# Shaping a minibinder against a DUF779 domain-containing protein

Let's begin with a tryptophan. It sits in a loop of our target, a DUF779 domain-containing protein, and its side chain offers both a broad aromatic face and an NH that can donate a hydrogen bond. The same site includes an exposed strand edge and a glycine-rich loop.

Here is the target: MPAPARVEATAEALLWIARLREKHGPLMFYQHHGCCQGGPAPVCLPEGEYRLGDADVLLGEIGGCAFYMSGWQFEQWRTIQTIIDVAPGQGSGFSIEAPECVCFFTRLRVFTDAEVSLLAEVGEPPTLGSGNGPGFEAPHSSLMY

And here is our starting binder, 63 residues long: MSSVEVTKEGNEYIIRLNKDGGEITFILQLPEDKEYSPEEVIDIFLEHFPWVVDYVEEIRKSQ

Predicted structure:
């Protein structure tokens, strides 16, 4: 039995990701923990336009786009599946989908105990800078929430 | 005014926090092998959103 993905996208979100990639080229997602925008939601930006730190985690991929979150948030969400959906709305001005009048948003699913066991066998998702050296210190921006 | 509300819609629990200056909404799916009380849902939610722990605990004390 394969382990579940830590991040997935709905069929509607995948359609939008494909449209946005066609228009804008390679994209990335960064999950915010939900304090700033009325609930949990990722920001979607062109690849390379978000400043990633060494403690950020590559959680997986959706629609061919790398999906990241902070290591601090990952520690809190180890047993949570991140499910990205999309709805009509007044998107964030910082996210690439906003001019299309849609918003990506995050549904949360608690993994079952069996799924947690399978994830433990696969190992943890990598951090961006923790490979072989003393790491980049955690960003002080945690004071923002 | 501050409050926390939990409703169930289909297989999802909708958690609405009213915090000074706005409303925050979480959509949470739990394993379907049992029913969860609103307090159990809140307890599971607080495990994953530590920034609201003190806030929700103050609401519980005032009830």
């Amino acid at each position: 039995m394969p382990a579940p993905a830590r991040v997935e996208a709905t069929a509607e979100a995948l359609l939008w990701i494909a449209r946005l990639r066609e228009k804008h080229g390679p994209l990335m997602f960064y999950q915010h923990h939900g304090c700033c925008q009325g609930g949990p939601a990722p920001v979607c930006l062109p690849e390379g336009e978000y400043r990633l730190g060494d403690a950020d985690v590559l959680l997986g991929e959706i629609g061919g786009c790398a999906f990241y979150m902070s290591g601090w948030q990952f520690e809190q969400w180890r047993t949570i599946q991140t499910i990205i959906d999309v709805a009509p709305g007044q998107g964030s001005g910082f996210s690439i989908e906003a001019p299309e009048c849609v918003c990506f948003f995050t549904r949360l699913r608690v993994f079952t105990d069996a799924e947690v066991s399978l994830l433990a066998e696969v190992g943890e998702p990598p951090t961006l800078g923790s490979g072989n050296g003393p790491g980049f210190e955690a960003p002080h921006s945690s004071l923002m929430y | 005014m501050s409050s926390v509300e939990v409703t169930k819609e289909g297989n999802e629990y909708i958690i609405r926090l009213n915090k000074d200056g706005g409303e925050i909404t979480f959509i949470l799916q739990l394993p379907e092998d049992k029913e969860y009380s609103p307090e159990e849902v809140i307890d599971i939610f607080l495990e994953h959103f530590p920034w609201v722990v003190d806030y929700v605990e103050e609401i519980r004390k005032s009830q």

Every complex we discuss is a computed model, and every binding outcome is a prediction drawn from those models.

At the outset, the binder's third strand lies along the target. Binder Thr25 makes a backbone hydrogen bond with target Gly38, while binder Ile27 and Gln29 pair with the target strand at Leu108 and Val110. Binder Glu12 forms a salt bridge with target Arg107, and binder residues 48 to 51 meet the patch around our tryptophan, Trp77. We compare each design with the best so far, which we call the reference. All changes are in the binder.

## I24P+H48N+W51E

We start with I24P+H48N+W51E, which is predicted to leave binding about the same. Pro24 rests against target Cys35. Asn48 keeps histidine's contact with target Ile80, adds Val110 and hydrogen-bonds to Thr79. Glu51 trades tryptophan's contact with target Cys35 for His33, plus hydrogen bonds to Trp77 and the Gln76 backbone. These extra contacts bring no net gain, so we keep the starting design.

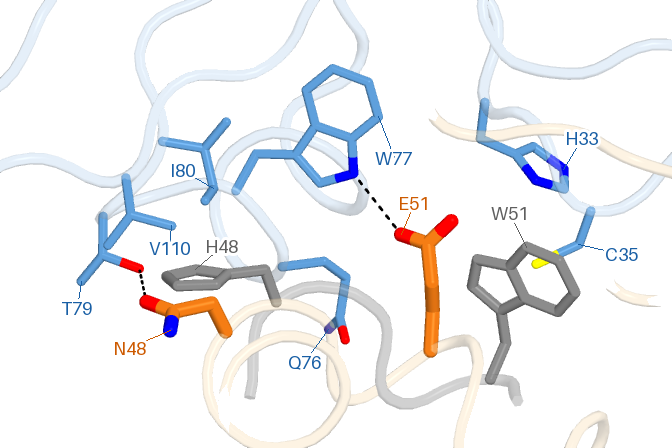
W51E and H48N, with the old binder overlaid on the new pose, old side chains in gray, new ones in orange, and target residues including Trp77 and Thr79 in blue. Throughout, dashed lines are the polar contacts of just the one model drawn; the text follows the consensus of the predictions, so the two can differ.

## L30H

L30H is predicted to destabilize the complex severely. Leu30, in the loop after the third strand, leans on target Val110. With histidine there, the binder cannot be placed reliably, so we have no new contacts to read. A polar ring may suit this nonpolar spot poorly, or it may disturb the binder's own loop.

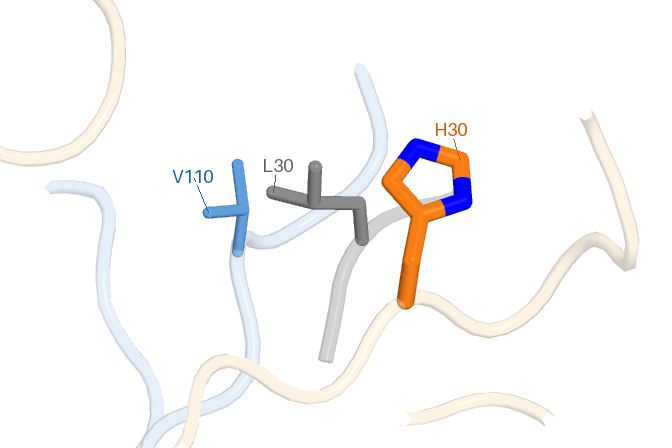
L30H beside target Val110, with the variant overlaid on the reference pose.

## F49V

With F49V, we have a change that is predicted to strengthen binding. Phe49, in the loop between the binder's helices, lies against target Trp77 and Leu108. Valine only grazes them, but binder Trp51 now settles against Trp77. Perhaps the smaller side chain gives its neighbors room to fit. This design becomes the reference.

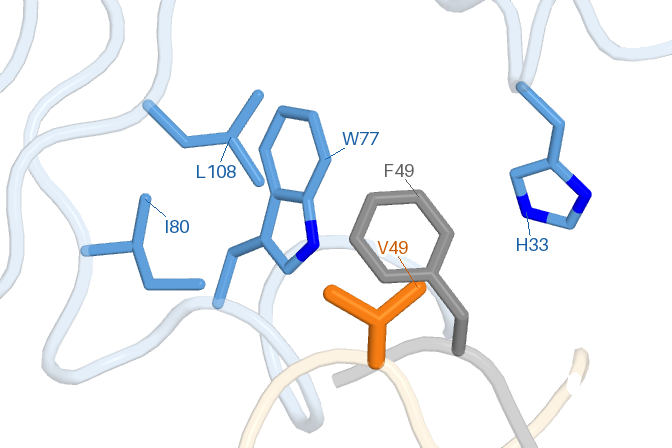
F49V among target His33, Trp77, Ile80 and Leu108.

## Q29R

Q29R makes little difference to predicted binding. Arginine keeps glutamine's backbone hydrogen bonds to target Leu108 and Val110, along with its contact with Arg109. It also brings a positive charge near target Arg107, at no evident net cost. The backbone seems to do the main work at this strand position, and Gln29 stays.

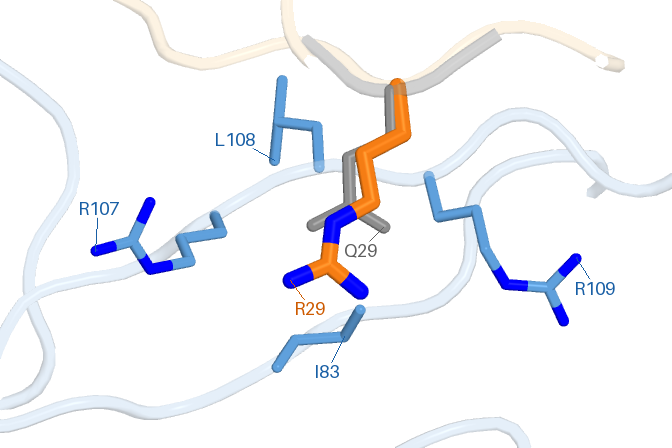
Q29R with target Ile83, Arg107, Leu108 and Arg109.

## I24M

For I24M, the modelled complex is about as stable as before. In the current reference, Ile24 on the third strand touches target Cys35, whereas methionine only brushes Cys35, Gly38 and Gly39. That contact appears to be worth little, and the reference stands.

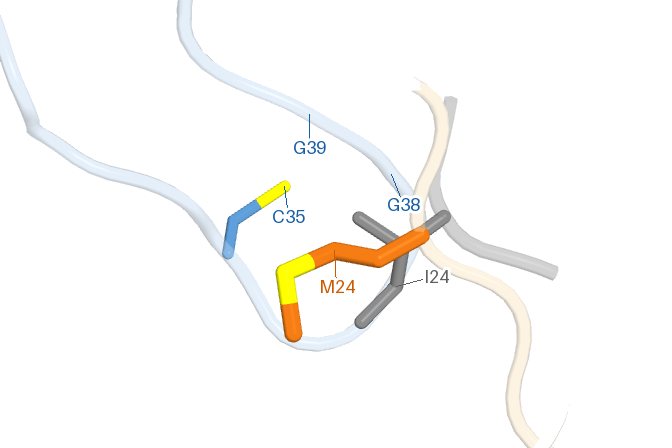
I24M near target Cys35, Gly38 and Gly39.

## E23V+I24R+D33P

Together, E23V+I24R+D33P are predicted to stabilize the complex. Position 23 skims target Gly38 both before and after. Arg24 gives up isoleucine's contact with target Cys35 and merely approaches Gly34 and Gly38, while loop position 33 has no lasting contact in either form.

Notice a shift elsewhere: binder Pro31 takes over from Leu30 against target Val110. Proline at 33 might reshape that loop, but the contacts don't explain the gain, and we cannot credit one change. We carry all three forward.

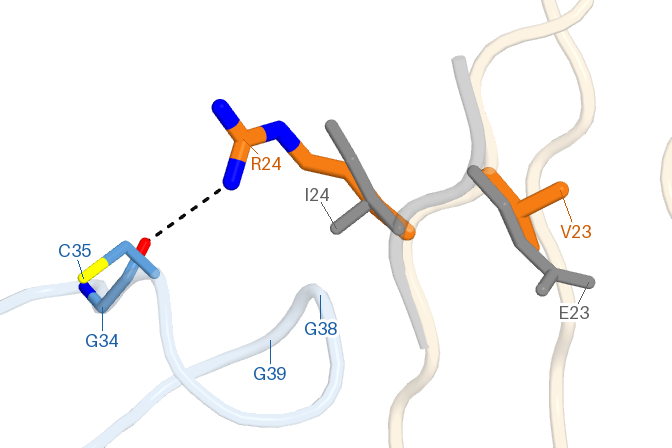
I24R and E23V beside target Gly34, Cys35, Gly38 and Gly39.

## W51D

Next comes W51D, which is predicted to strengthen binding. In the reference, Trp51 on the second helix rests against target Trp72, Gln76 and Trp77. The much smaller aspartate still contacts Trp72 and Gln76, and now hydrogen-bonds to Trp77. A carboxylate is a natural acceptor for an indole NH, so a short polar partner plausibly serves this patch better than another large ring. Asp51 joins the reference.

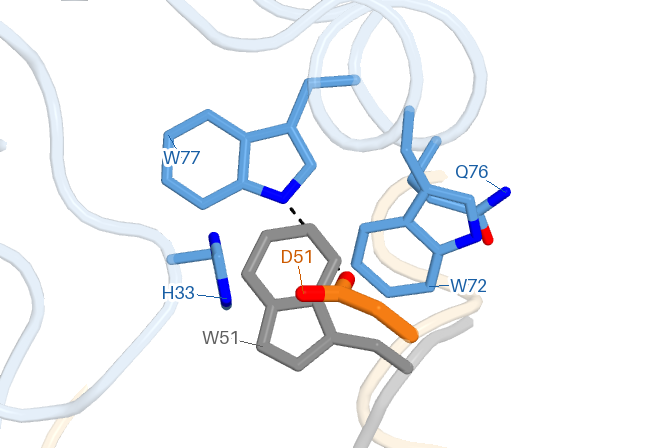
W51D with target His33, Trp72, Gln76 and Trp77.

## E12P+L30G+P50Q

E12P+L30G+P50Q is predicted to weaken binding greatly, and no dependable arrangement of the two chains emerges. The changes remove the glutamate that pairs with target Arg107, the leucine at the fringe of Val110, and the proline against Gln76. Proline within a strand and a flexible glycine in a loop could also unsettle the binder's fold. We cannot separate these possibilities.

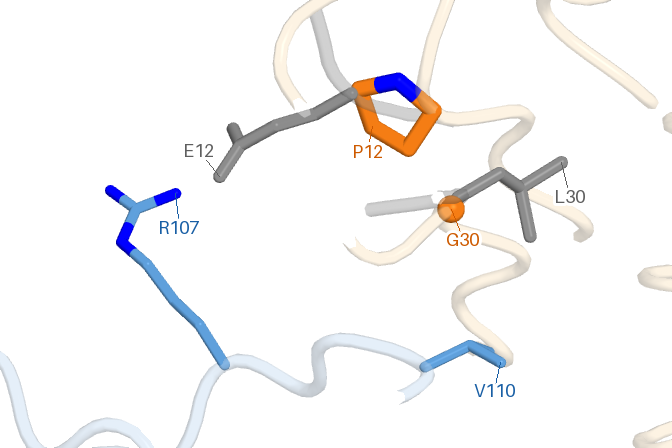
E12P and L30G overlaid on the reference pose, with target Arg107 and Val110.

## R24M

Predicted binding hardly moves with R24M. Arg24, which touches target Cys35 in the current reference, gives way to a methionine that just skirts Gly38 and Gly39. The positive charge therefore seems unnecessary here, although we keep Arg24 because nothing is gained by replacing it.

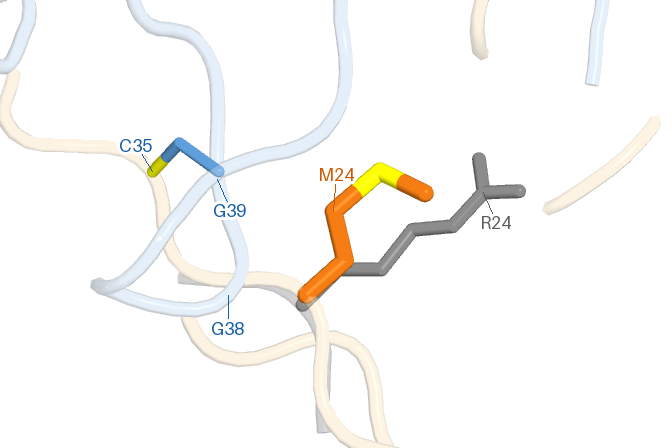
R24M near target Cys35, Gly38 and Gly39.

## E12K+T25S+L28E

The combination E12K+T25S+L28E is predicted to destabilize the complex sharply. The binder's position becomes uncertain, so we reason from the old contacts. Lys12 reverses the charge facing target Arg107, and Glu28 puts a charge where leucine meets target Leu108. Ser25 could in principle keep the backbone bond to target Gly38. The charge changes are the likelier causes, but neither is tested alone.

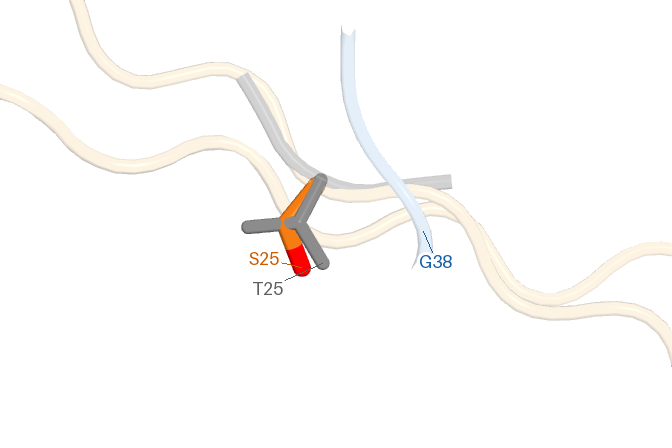
T25S overlaid on the reference pose, beside target Gly38.

## P38S

P38S is predicted to leave the complex's stability essentially unchanged. This position is in the binder's first helix, and neither proline nor serine makes sustained contact with the target. We retain Pro38.

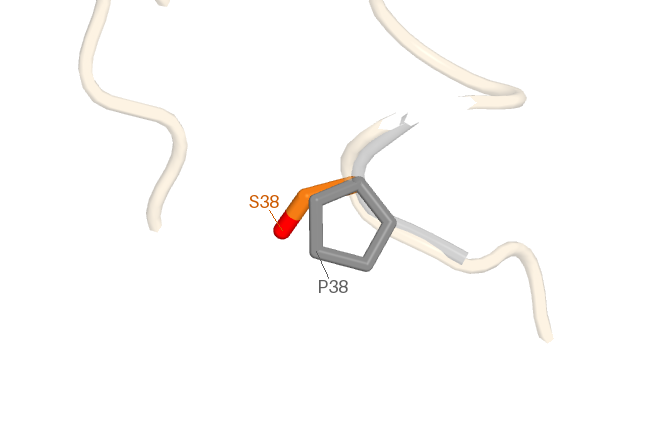
P38S, with no target residue near enough to draw.

## I27A

With I27A, expected binding stays level. Ile27 lies against target Phe105 and Arg107. Alanine loses Phe105 but keeps Arg107 and the backbone hydrogen bond with Leu108. As at position 29, strand pairing appears to matter more than the side chain. The reference keeps its isoleucine.

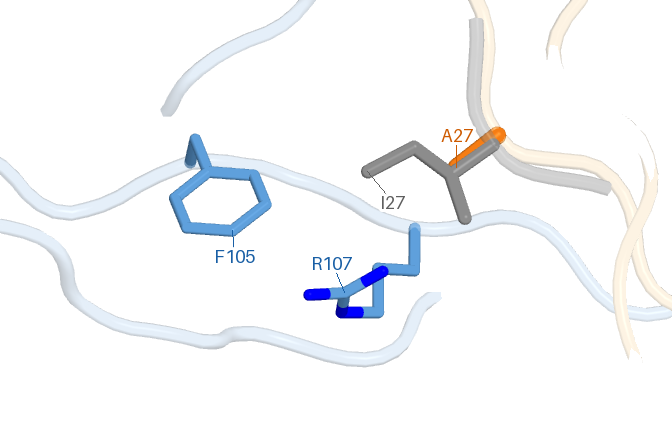
I27A beside target Phe105 and Arg107.

## V49Y

Now take V49Y, which is predicted to weaken binding. Val49 by this point rests on target Trp77. Tyrosine reaches His33 and Leu108 as well, yet binder Asp51 loses its hydrogen bond to Trp77. Recall that phenylalanine also fares worse than valine here. Both results suggest that an aromatic ring at 49 hinders residue 51 in approaching the target's tryptophan.

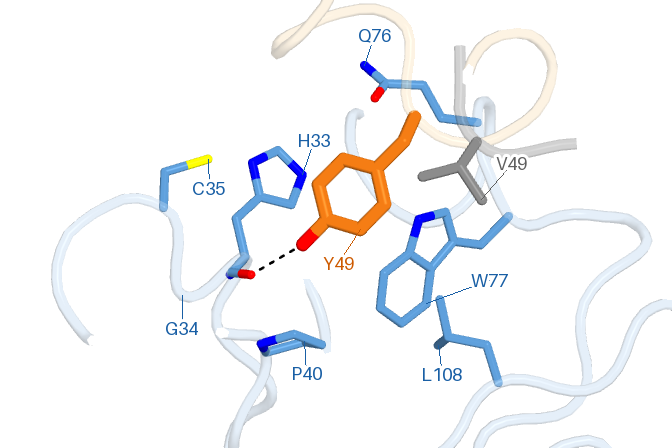
V49Y among target residues including His33, Trp77 and Leu108.

## V23L+I27V+D51L

V23L+I27V+D51L is predicted to destabilize the complex. Position 23 still only grazes target Gly38. Val27 loses target Phe105 but holds its other contacts. Leu51 lies against target His33, Gln76 and Trp77 and makes a backbone hydrogen bond with Gln76, giving up the Trp72 contact and the hydrogen bond to Trp77. Binder Arg24 and Val49 pick up target Gly38 and Ile80, respectively.

Since alanine is tolerated at 27, losing aspartate is the leading suspect, though this design doesn't isolate it.

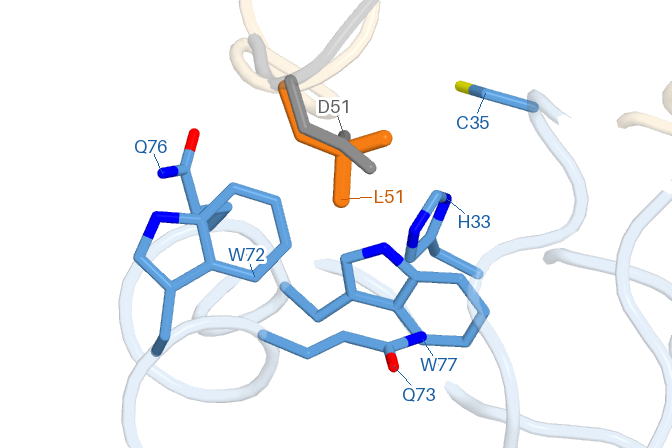
D51L with target residues including His33, Trp72, Gln76 and Trp77.

## H48R

H48R comes out about even with the reference in predicted binding. His48, on the first helix, hydrogen-bonds to target Thr79 and touches Ile80 and Val110. Arginine contacts all three, but exchanges that hydrogen bond for one to the target's Phe111 backbone and a salt bridge with Asp113. Binder Leu28 also gains target Val110, and Val49 gains Ile80. One set of polar contacts seems to substitute for another, and we stay with histidine.

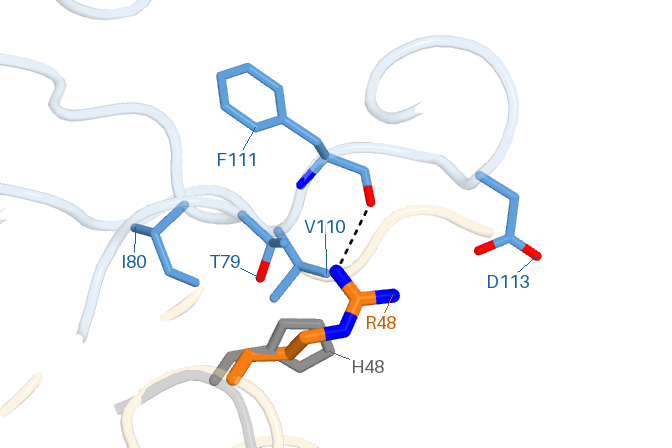
H48R with target Thr79, Ile80, Val110, Phe111 and Asp113.

## L28W

L28W is a change predicted to weaken binding. Leu28, on the third strand, meets target Leu108, and tryptophan extends to Ile80 and Val110 too. Binder Arg24 gains a hydrogen bond to target His33, but Asp51 loses its bond to Trp77. The bulky ring may shift the binder enough to spoil that pairing.

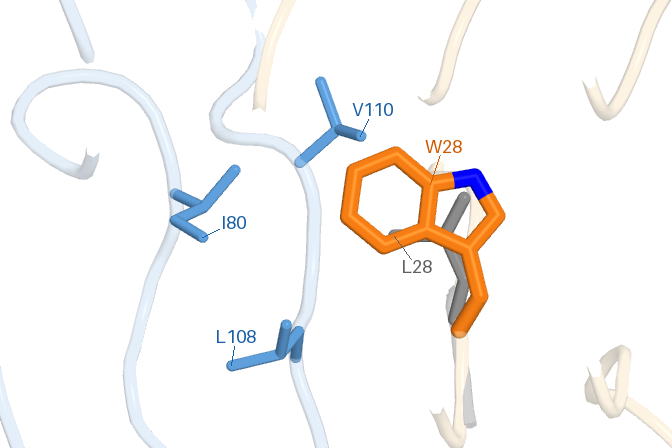
L28W beside target Ile80, Leu108 and Val110.

## H48L

Turning to H48L, we find it is predicted to destabilize the complex substantially. Leucine cannot make histidine's hydrogen bond to target Thr79, and it has only glancing contact with the surrounding patch, including Ile80 and Val110. The losses spread: binder Asp51 loses its Gln76 contact and Trp77 hydrogen bond, and binder Thr25 loses its backbone bond to Gly38. Position 48 probably needs a polar anchor, which histidine, arginine and asparagine can all supply.

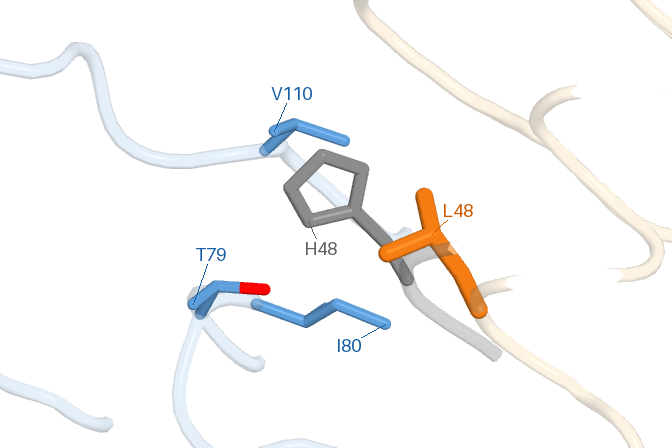
H48L beside target Thr79, Ile80 and Val110.

## L28F

L28F has no clear effect on predicted binding. Phenylalanine rests on target Val110 in place of leucine's contact with Leu108, and binder Val49 gains target Ile80. The hydrogen bond from Asp51 survives, so this position appears to accommodate a single ring more easily than tryptophan's double one. We keep Leu28.

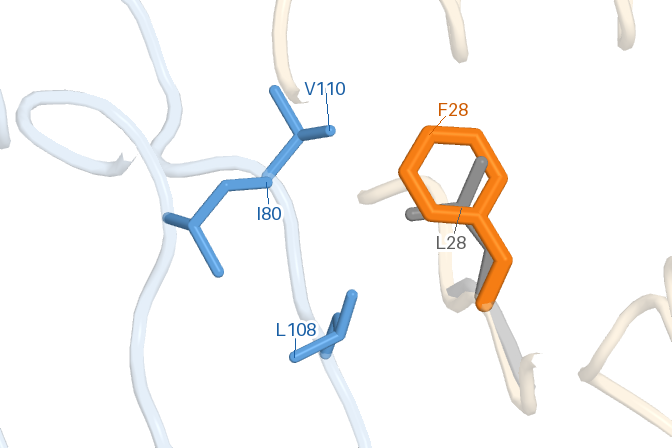
L28F beside target Ile80, Leu108 and Val110.

## E23V+I24R+D33P+F49V+W51D

Our best design carries these five changes, which together are predicted to strengthen binding greatly over the start, and its interface is modelled with confidence.

Its sequence is: MSSVEVTKEGNEYIIRLNKDGGVRTFILQLPEPKEYSPEEVIDIFLEHVPDVVDYVEEIRKSQ

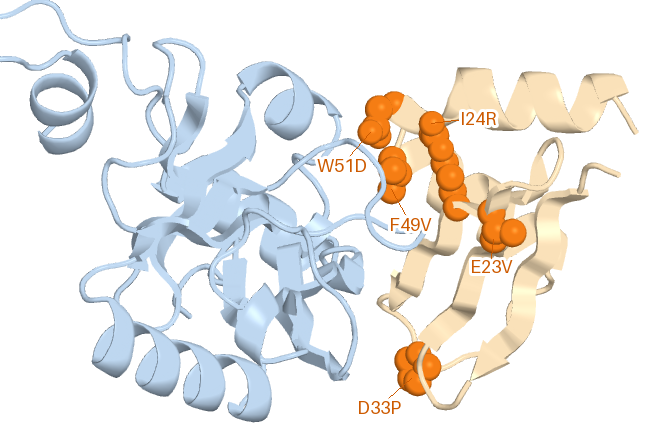
The whole final complex, with the target in pale blue, the binder in pale orange, and side chains that differ from the start as orange spheres.

So what does this target want? The predictions favor a binder strand that pairs through its backbone, with residue 25 on target Gly38 and residues 27 and 29 on Leu108 and Val110. Side chains at 24, 27 and 29 have some latitude. Position 28 suits leucine or phenylalanine, while tryptophan appears too large. Binder Phe26 on target Pro40 and Pro31 on Val110 and Thr112 complete this stretch, though neither is varied. Keep Leu30, where histidine is very costly. Keeping Glu12 opposite target Arg107 and Pro50 against Gln76 also looks prudent, on the evidence of combined changes only.

Around target Trp77, the predictions favor a hydrogen-bonding side chain such as histidine or arginine at 48, a small nonpolar valine at 49, and aspartate at 51. Avoid leucine at 48 and aromatic rings at 49, and be wary of added bulk that gains contacts at the expense of the hydrogen bond to that tryptophan.